Minibinder design against a DUF3304 domain-containing protein

How can one small protein match a surface that mixes aromatic rings, charged side chains and glycine-rich stretches of backbone? That is the problem posed by this site on a DUF3304 domain-containing protein from Burkholderiaceae. All structures and binding effects described here are computed, not measured.

Target sequence: MDVLALNYSPWYIHTFSIVGPSGSGIRGGGPNVMPIQKNGRPSGGGAGVCCMSYPLEWQPFLKLTVRWLVDKKQDGKTPGYWYKAEDVRIARYDGANANEAWGIFLPGDRVRVMITDGNRNGGNNPNNRPADNDPYIAQGVIDEEWNQRYRKGGMQ

Starting 85-residue binder: MRYRDFDLSKFDFEEFILRFSRLFRFFRFSDDEDAIERAKRGYDEIVEEFFKKYGLSDKQAKMLKKMFKQQFENFQKNMERFRAQ

Predicted starting complex, target first:
């Protein structure tokens, strides 16, 4: 499925990744997305990026790790910083009709992941900003390990 | 669920994303044609290395190349907007 993004945060998001538990086969990379617009509307929702692998059957105990590269300085000189959110859950989706994965970025370094399935009444509607008490919102933190690797490099 | 056309349990996607992001760490400061070409060569090297290591099919390779192309195009568009702010 394609991966899309919505960004309600004030920061540029260069890229992100969504990864399931070891052996789950869940892997996907997300597009870069501009900060929230001046009128309060989110940025994103345009063309997606191929592709995310996902389980056809929704799994109630599935927990994802989301990592995203955030540019908060926006000065053209400072590299961004990787953030991570672990134990990210997703709302139930109908796997037969699942078509898009969305990274929804919120102020305060928070994220929600949604898989859309055409059931806009079932809580899989990307057009609605998640409420602050949405149970699927996860809190991000600075990813020290990825930031060290990002600056020094080496997959080996 | 059955996984699609490639085995994601063996593909180190996190490392792929991390190495991809490093190609553009300083790219946004340059309209230099040589820097752009170096980034494209760096991507080609990363893609080839990962495809060999994980034994990807032609279909899987095409899908990952499409993902990079889309990511790179979005990066260029957003860097234009970023520089104009």
């Amino acid at each position: 499925m394609d991966v899309l993004a919505l960004n309600y945060s004030p920061w540029y998001i260069h890229t992100f990744s969504i990864v399931g538990p070891s052996g789950s086969g869940i892997r996907g990379g997300g597009p870069n997305v501009m900060p929230i617009q001046k009128n309060g509307r989110p940025s994103g929702g345009g063309a997606g990026v191929c592709c995310m692998s996902y389980p056809l059957e929704w799994q109630p105990f599935l927990k994802l790790t989301v990592r995203w590269l955030v540019d908060k300085k926006q000065d053209g000189k400072t590299p961004g910083y990787w953030y991570k959110a672990e134990d990210v859950r997703i709302a139930r989706y109908d796997g037969a009709n699942a078509n898009e994965a969305w990274g929804i970025f919120l102020p305060g370094d928070r994220v929600r992941v949604m898989i859309t399935d055409g059931n806009r009444n079932g809580g899989n509607n990307p057009n609605n900003r998640p409420a602050d008490n949405d149970p699927y919102i996860a809190q991000g933190v600075i990813d020290e390990e990825w930031n060290q690797r990002y600056r020094k490099g080496g997959m080996q | 669920m059955r996984y699609r056309d490639f085995d994601l349990s063996k593909f180190d996607f996190e490392e792929f994303i991390l190495r991809f992001s490093r190609l553009f760490r300083f790219f946004r400061f340059s309209d230099d044609e040589d820097a752009i070409e170096r980034a494209k060569r760096g991507y080609d090297e990363i893609v080839e290395e990962f495809f060999k290591k994980y034994g990807l099919s032609d279909k899987q390779a095409k899908m990952l190349k499409k993902m990079f192309k889309q990511q790179f195009e979005n990066f260029q568009k957003n860097m234009e907007r970023f520089r104009a702010q």

Each step mutates the current lead, the best binder so far, and is judged against it.

1. What does E14→R do in the binder's first helix? Predicted affinity falls, and the starting design remains the lead. The glutamate forms a salt bridge with target R67. Arginine pairs with target E145 instead, but brings positive charge close to target R67 and R149, a repulsion that probably outweighs the new pairing.

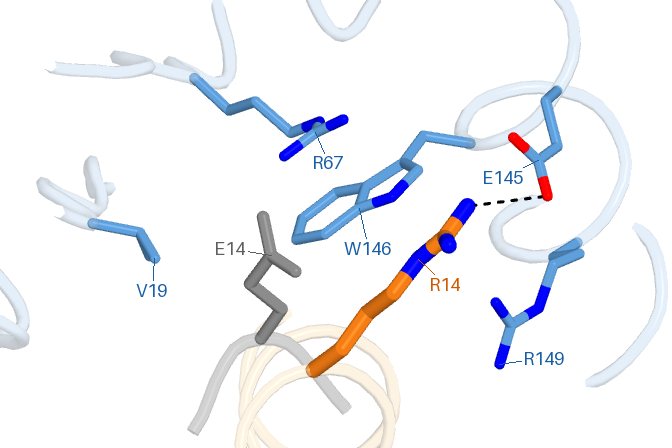
E14→R near target R67, E145 and R149, with the old side chain gray, the new one orange and target residues blue. Only one of the repeated predictions is pictured each time, with dashes for its possible hydrogen bonds; the discussion ignores those that don't recur across predictions.

2. How does the loop mutation F29→P fare? It scores about level with the lead and is not kept. Phenylalanine rests against target G76, whereas proline finds no lasting partner. Binder R28 takes over the G76 contact, which may offset the loss.

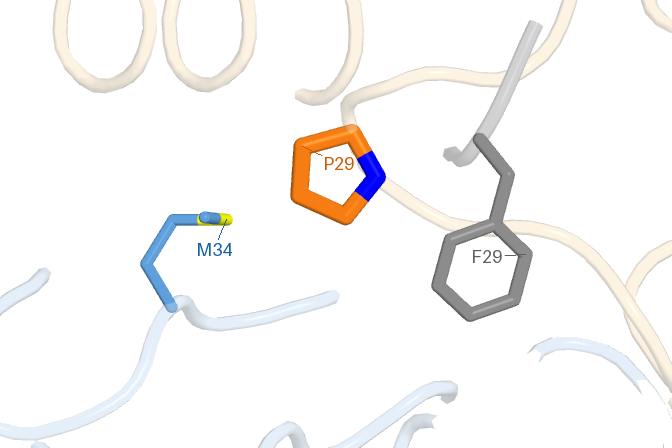
F29→P near target M34, with the old binder overlaid on the new pose.

3. What follows from M1→N/F75→L? The modelled interaction gets stronger, and both mutations carry forward. The first loop residue gives up packing on target Y54 and P55, while position 75, in the third helix, moves from target H14 to N32. Binder F29 now settles against target Y12 and M34. The smaller leucine may make room for it, though neither mutation is tested alone.

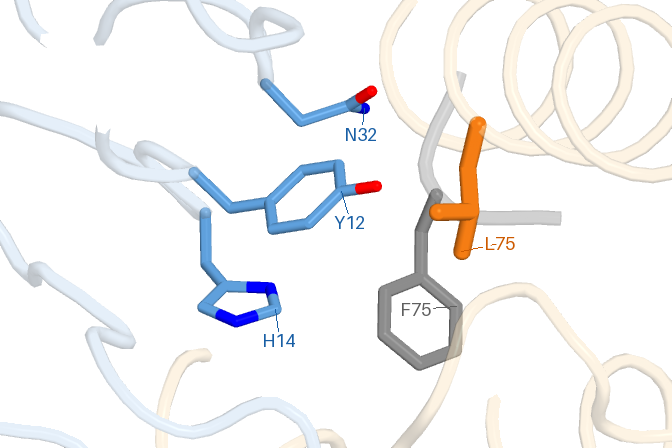
F75→L beside target Y12, H14 and N32.

4. How does the first helix respond to E14→Y/I17→Q? The variant scores far below the current lead and is dropped. It has no reliable pose, so its contacts are unknown. In the lead, E14 pairs with target R67, and I17 packs against target S17, W82 and W146. A polar amide probably suits those tryptophans poorly, but the bulky tyrosine could also be responsible.

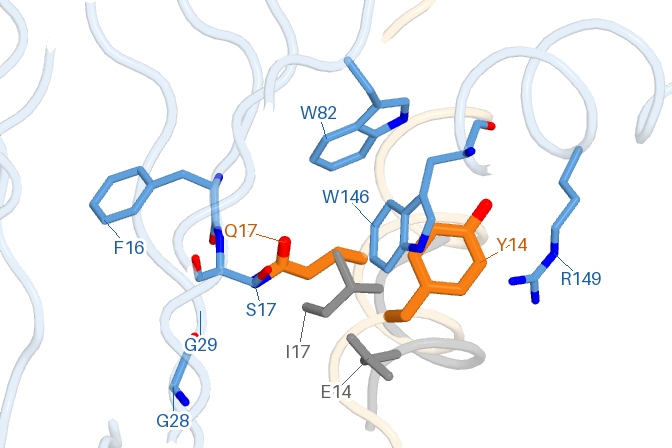
E14→Y/I17→Q near target W82, W146 and R149, with the variant overlaid on the earlier design's pose.

5. What is the effect of Q70→S in the third helix? Predicted affinity rises, making this the current lead. Glutamine packs on target V49 and hydrogen-bonds to the C50 backbone; serine touches target A47 and bonds to the G48 backbone. Binder F68 gains packing on target G29 and V49, suggesting that the shorter side chain lets the helix fit more snugly.

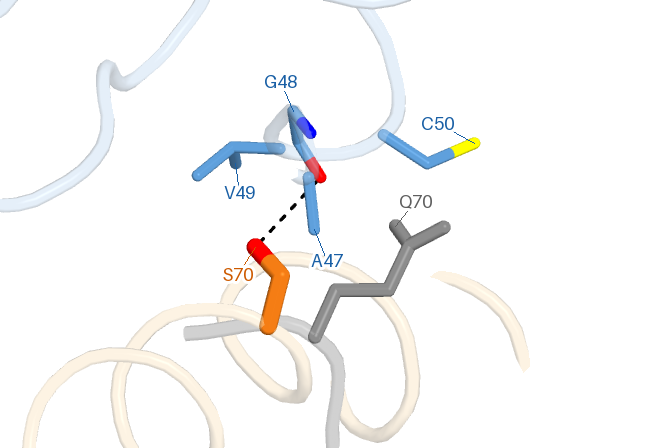
Q70→S along target A47, G48, V49 and C50.

6. Where does E14→D/Q71→A leave the design? It outperforms the current lead in silico and replaces it. Aspartate stays against target W146 but loses the R67 salt bridge. In the third helix, alanine gives up glutamine's side-chain contacts with target H14, P31 and N32, keeping only a backbone hydrogen bond to N32. These losses do not explain the gain, and neither mutation can be credited separately.

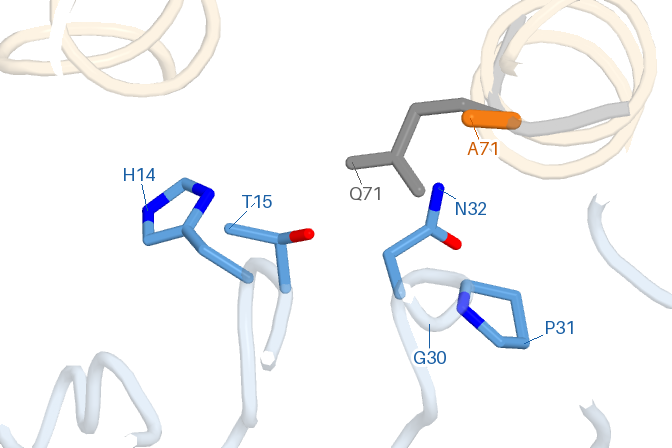
Q71→A beside target H14, P31 and N32.

7. What comes of F11→Y/F24→S? Predicted affinity falls sharply, and the pair is discarded. The loop tyrosine preserves a backbone hydrogen bond to target R27 and adds packing there. In the first helix, serine loses the ring's contact with target H14, and neighboring binder R25 lets go of target Y150. Removing that ring is the likelier cause, although it is not isolated.

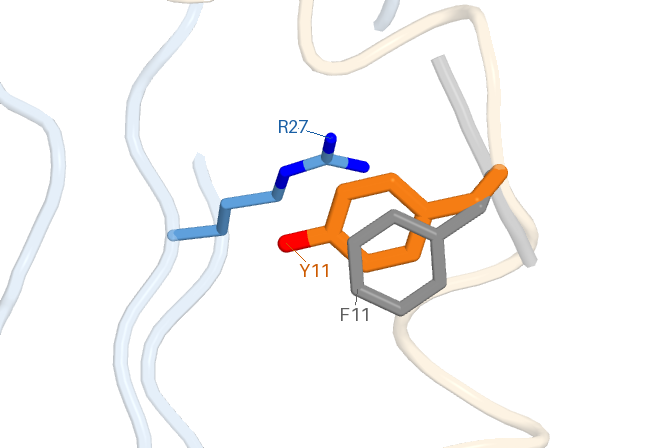
F11→Y beside target R27.

8. How do the loop mutations K10→Q/R28→F compare? They score below the current lead, which stands. Neither residue at position 10 steadily touches the target. Position 28 leaves target G76 for Y12 and M34, while binder F29 loses M34, so the two rings may compete for one patch.

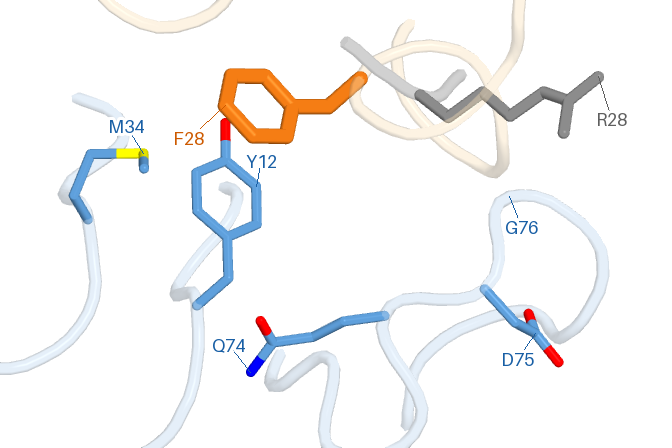
R28→F near target Y12, M34 and G76.

9. What happens with F6→N/R19→E? Predicted affinity is essentially unchanged, as is the lead. Loop position 6 loses its backbone hydrogen bond to target S53 and only grazes that residue. Position 19, in the first helix, has no regular target partner with either charge, which may explain the tolerance.

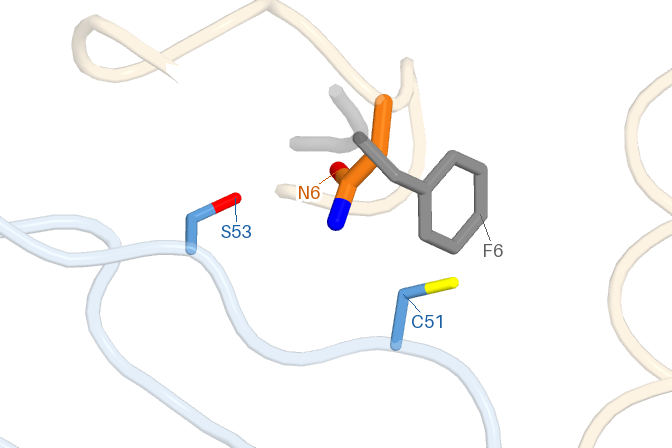
F6→N near target C51 and S53.

10. What is expected of K10→Q/R25→E? The pair is expected to hurt and is set aside. Position 10 again makes no lasting contact. Loop residue R25 hydrogen-bonds to the backbone of target Y150 and R151; glutamate bonds instead to target H14, the Y150 side chain and the G80 backbone. Binder F26 also loses target G76 and K77. The new bonds apparently fail to repay these losses.

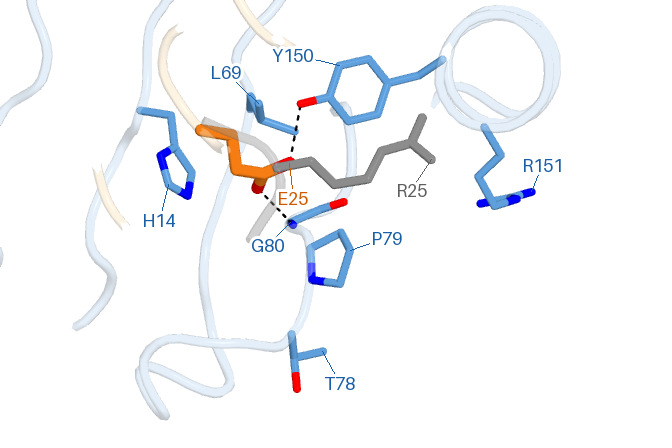
R25→E among target H14, G80, Y150 and R151.

11. What about E15→D in the first helix? The modelled interaction gets much weaker, so glutamate stays. It forms a salt bridge with target R149, which aspartate scarcely reaches. The charge is the same, so the loss of one methylene's length is the likely explanation.

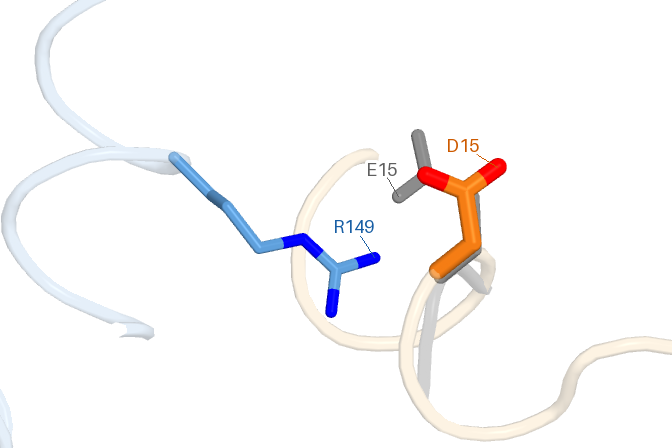
E15→D beside target R149.

12. How do the loops take F6→N/F29→Y? The variant underperforms in silico and is not adopted. Position 6 loses its backbone bond to target S53. Position 29 leaves target Y12, M34 and Q74 and merely brushes G76 and K77. Since F6→N is tolerated in step 9, tyrosine is the stronger suspect.

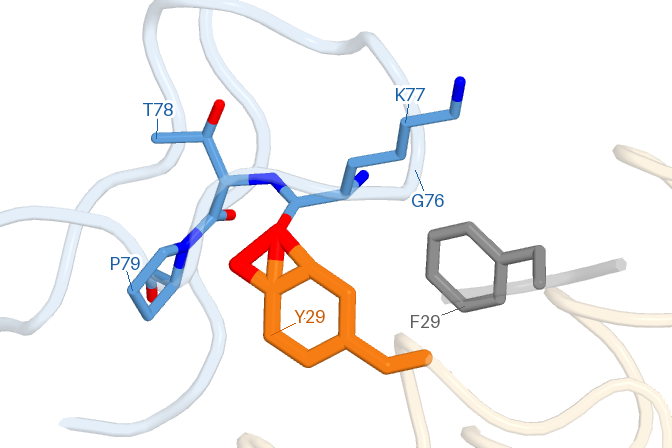
F29→Y near target G76 and K77, with the old binder overlaid on the new pose.

13. What results from F13→H/F29→Y? Predicted affinity drops steeply, the binder shifts, and the lead is retained. In the first helix, histidine hydrogen-bonds to target S17 and the G28 backbone but loses phenylalanine's packing on V19. Tyrosine bonds to target D71 and abandons Y12 and M34. Both mutations trade nonpolar packing for polar contacts, plausibly a poor exchange here.

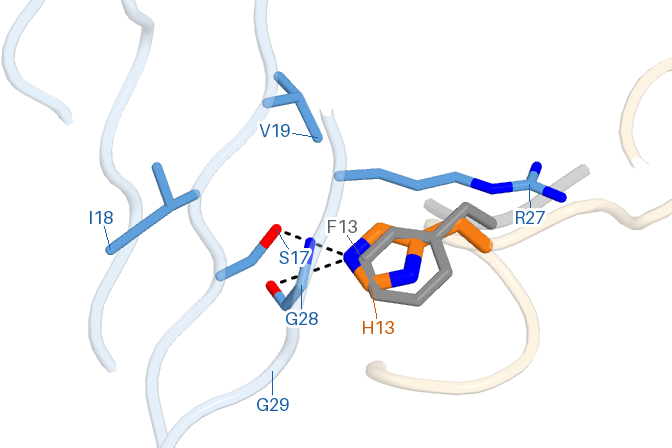
F13→H beside target S17, V19, R27 and G28.

14. Where does K10→Q/F29→Y land? It scores well below the current lead and is rejected. The pose moves, with tyrosine again leaving target Y12 and M34 and bonding to D71. Position 10 has no steady contact before or after, so its share of the loss is unclear.

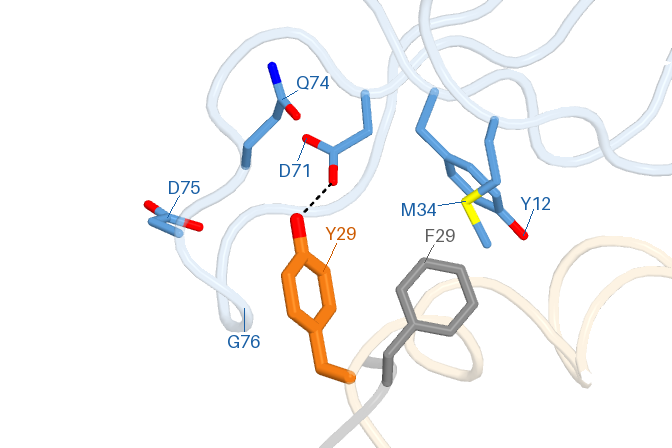
F29→Y among target Y12, M34, D71 and Q74.

15. How do E15→D/R25→E behave together? The modelled interaction gets weaker, and the lead holds. Aspartate falls short of bridging to target R149, while glutamate swaps the backbone bonds at target Y150 and R151 for the arrangement seen in step 10. The loss is milder than with E15→D alone, so these effects do not simply add.

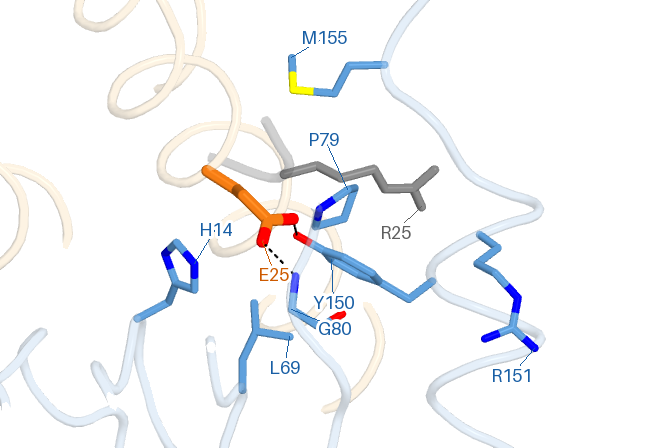
R25→E near target H14, G80, Y150 and R151.

16. What does F29→Y do by itself? Predicted affinity falls, so phenylalanine is kept. Tyrosine leaves target Y12, M34 and Q74 to pack on G76 and hydrogen-bond to the T78 backbone. Its hydroxyl probably fits poorly in the patch that F29 occupies from step 3 onward, a contact not yet present when proline is tolerated in step 2.

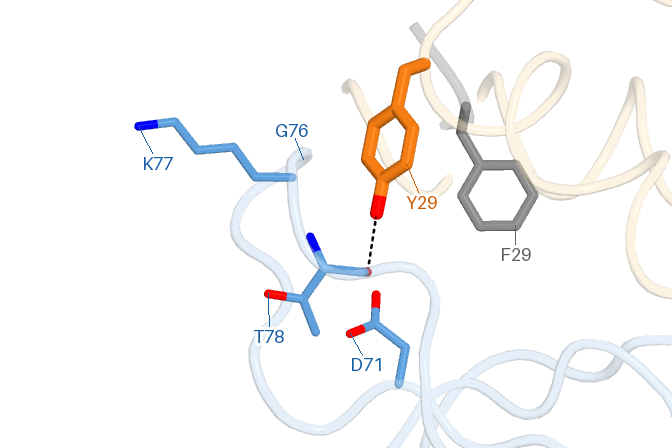
F29→Y near target G76 and T78, with the old binder overlaid on the new pose.

17. What is the outcome of F11→R/L75→A? The variant badly underperforms in silico and is not kept. Loop position 11 loses its backbone bond to target R27, and alanine in the third helix replaces packing on target N32 with a backbone bond. The pose shifts, bringing binder K10 near the like-charged target R67. Either mutation could drive the disruption.

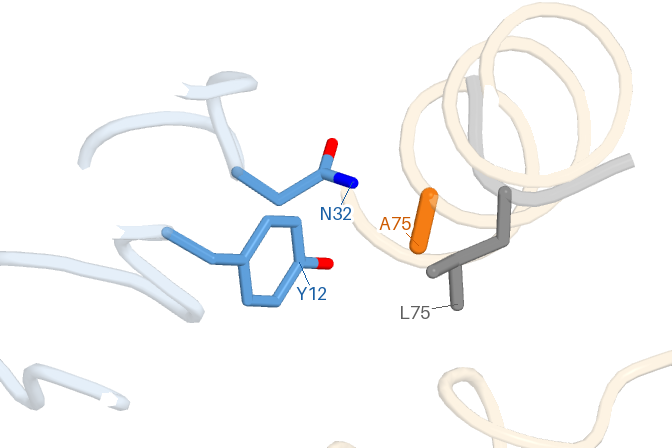
L75→A near target Y12 and N32.

The best design comes from step 6 and carries M1→N/E14→D/Q70→S/Q71→A/F75→L. It scores far above the start, with a confidently modelled interface.

Final binder: NRYRDFDLSKFDFDEFILRFSRLFRFFRFSDDEDAIERAKRGYDEIVEEFFKKYGLSDKQAKMLKKMFKSAFENLQKNMERFRAQ

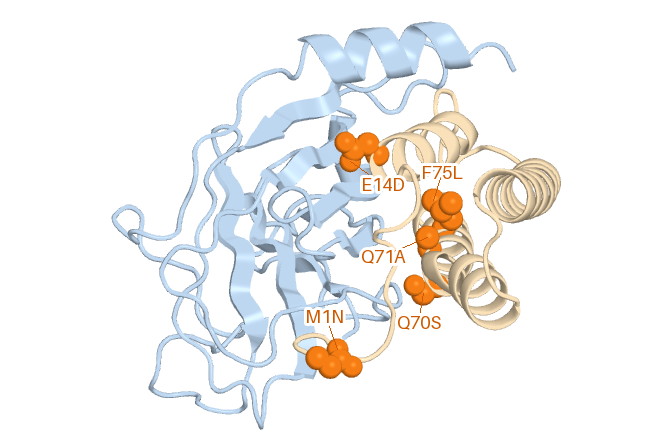
The final complex, with the target pale blue, the binder pale orange and side chains that differ from the start as orange spheres.

What does this target want from a binder? The predictions favor nonpolar packing from the first helix: F13 on target V19, R27 and G28, I17 and L18 on target W82 and W146, and F24 on target H14. That support comes from the modelled contacts and paired mutations. The following loop does best with R25 bonding to the backbone of target Y150 and R151, and F29 on target Y12 and M34.

Binder position 15 calls for glutamate, long enough to reach target R149, while position 14 accepts either acid. In the third helix, the predictions favor a small serine at 70 beside target A47 and G48, and are compatible with alanine at 71 and leucine at 75 beside target N32. They argue against positive charge near target R67, a shorter acid at 15, tyrosine at 29, and giving up nonpolar packing merely to add hydrogen bonds.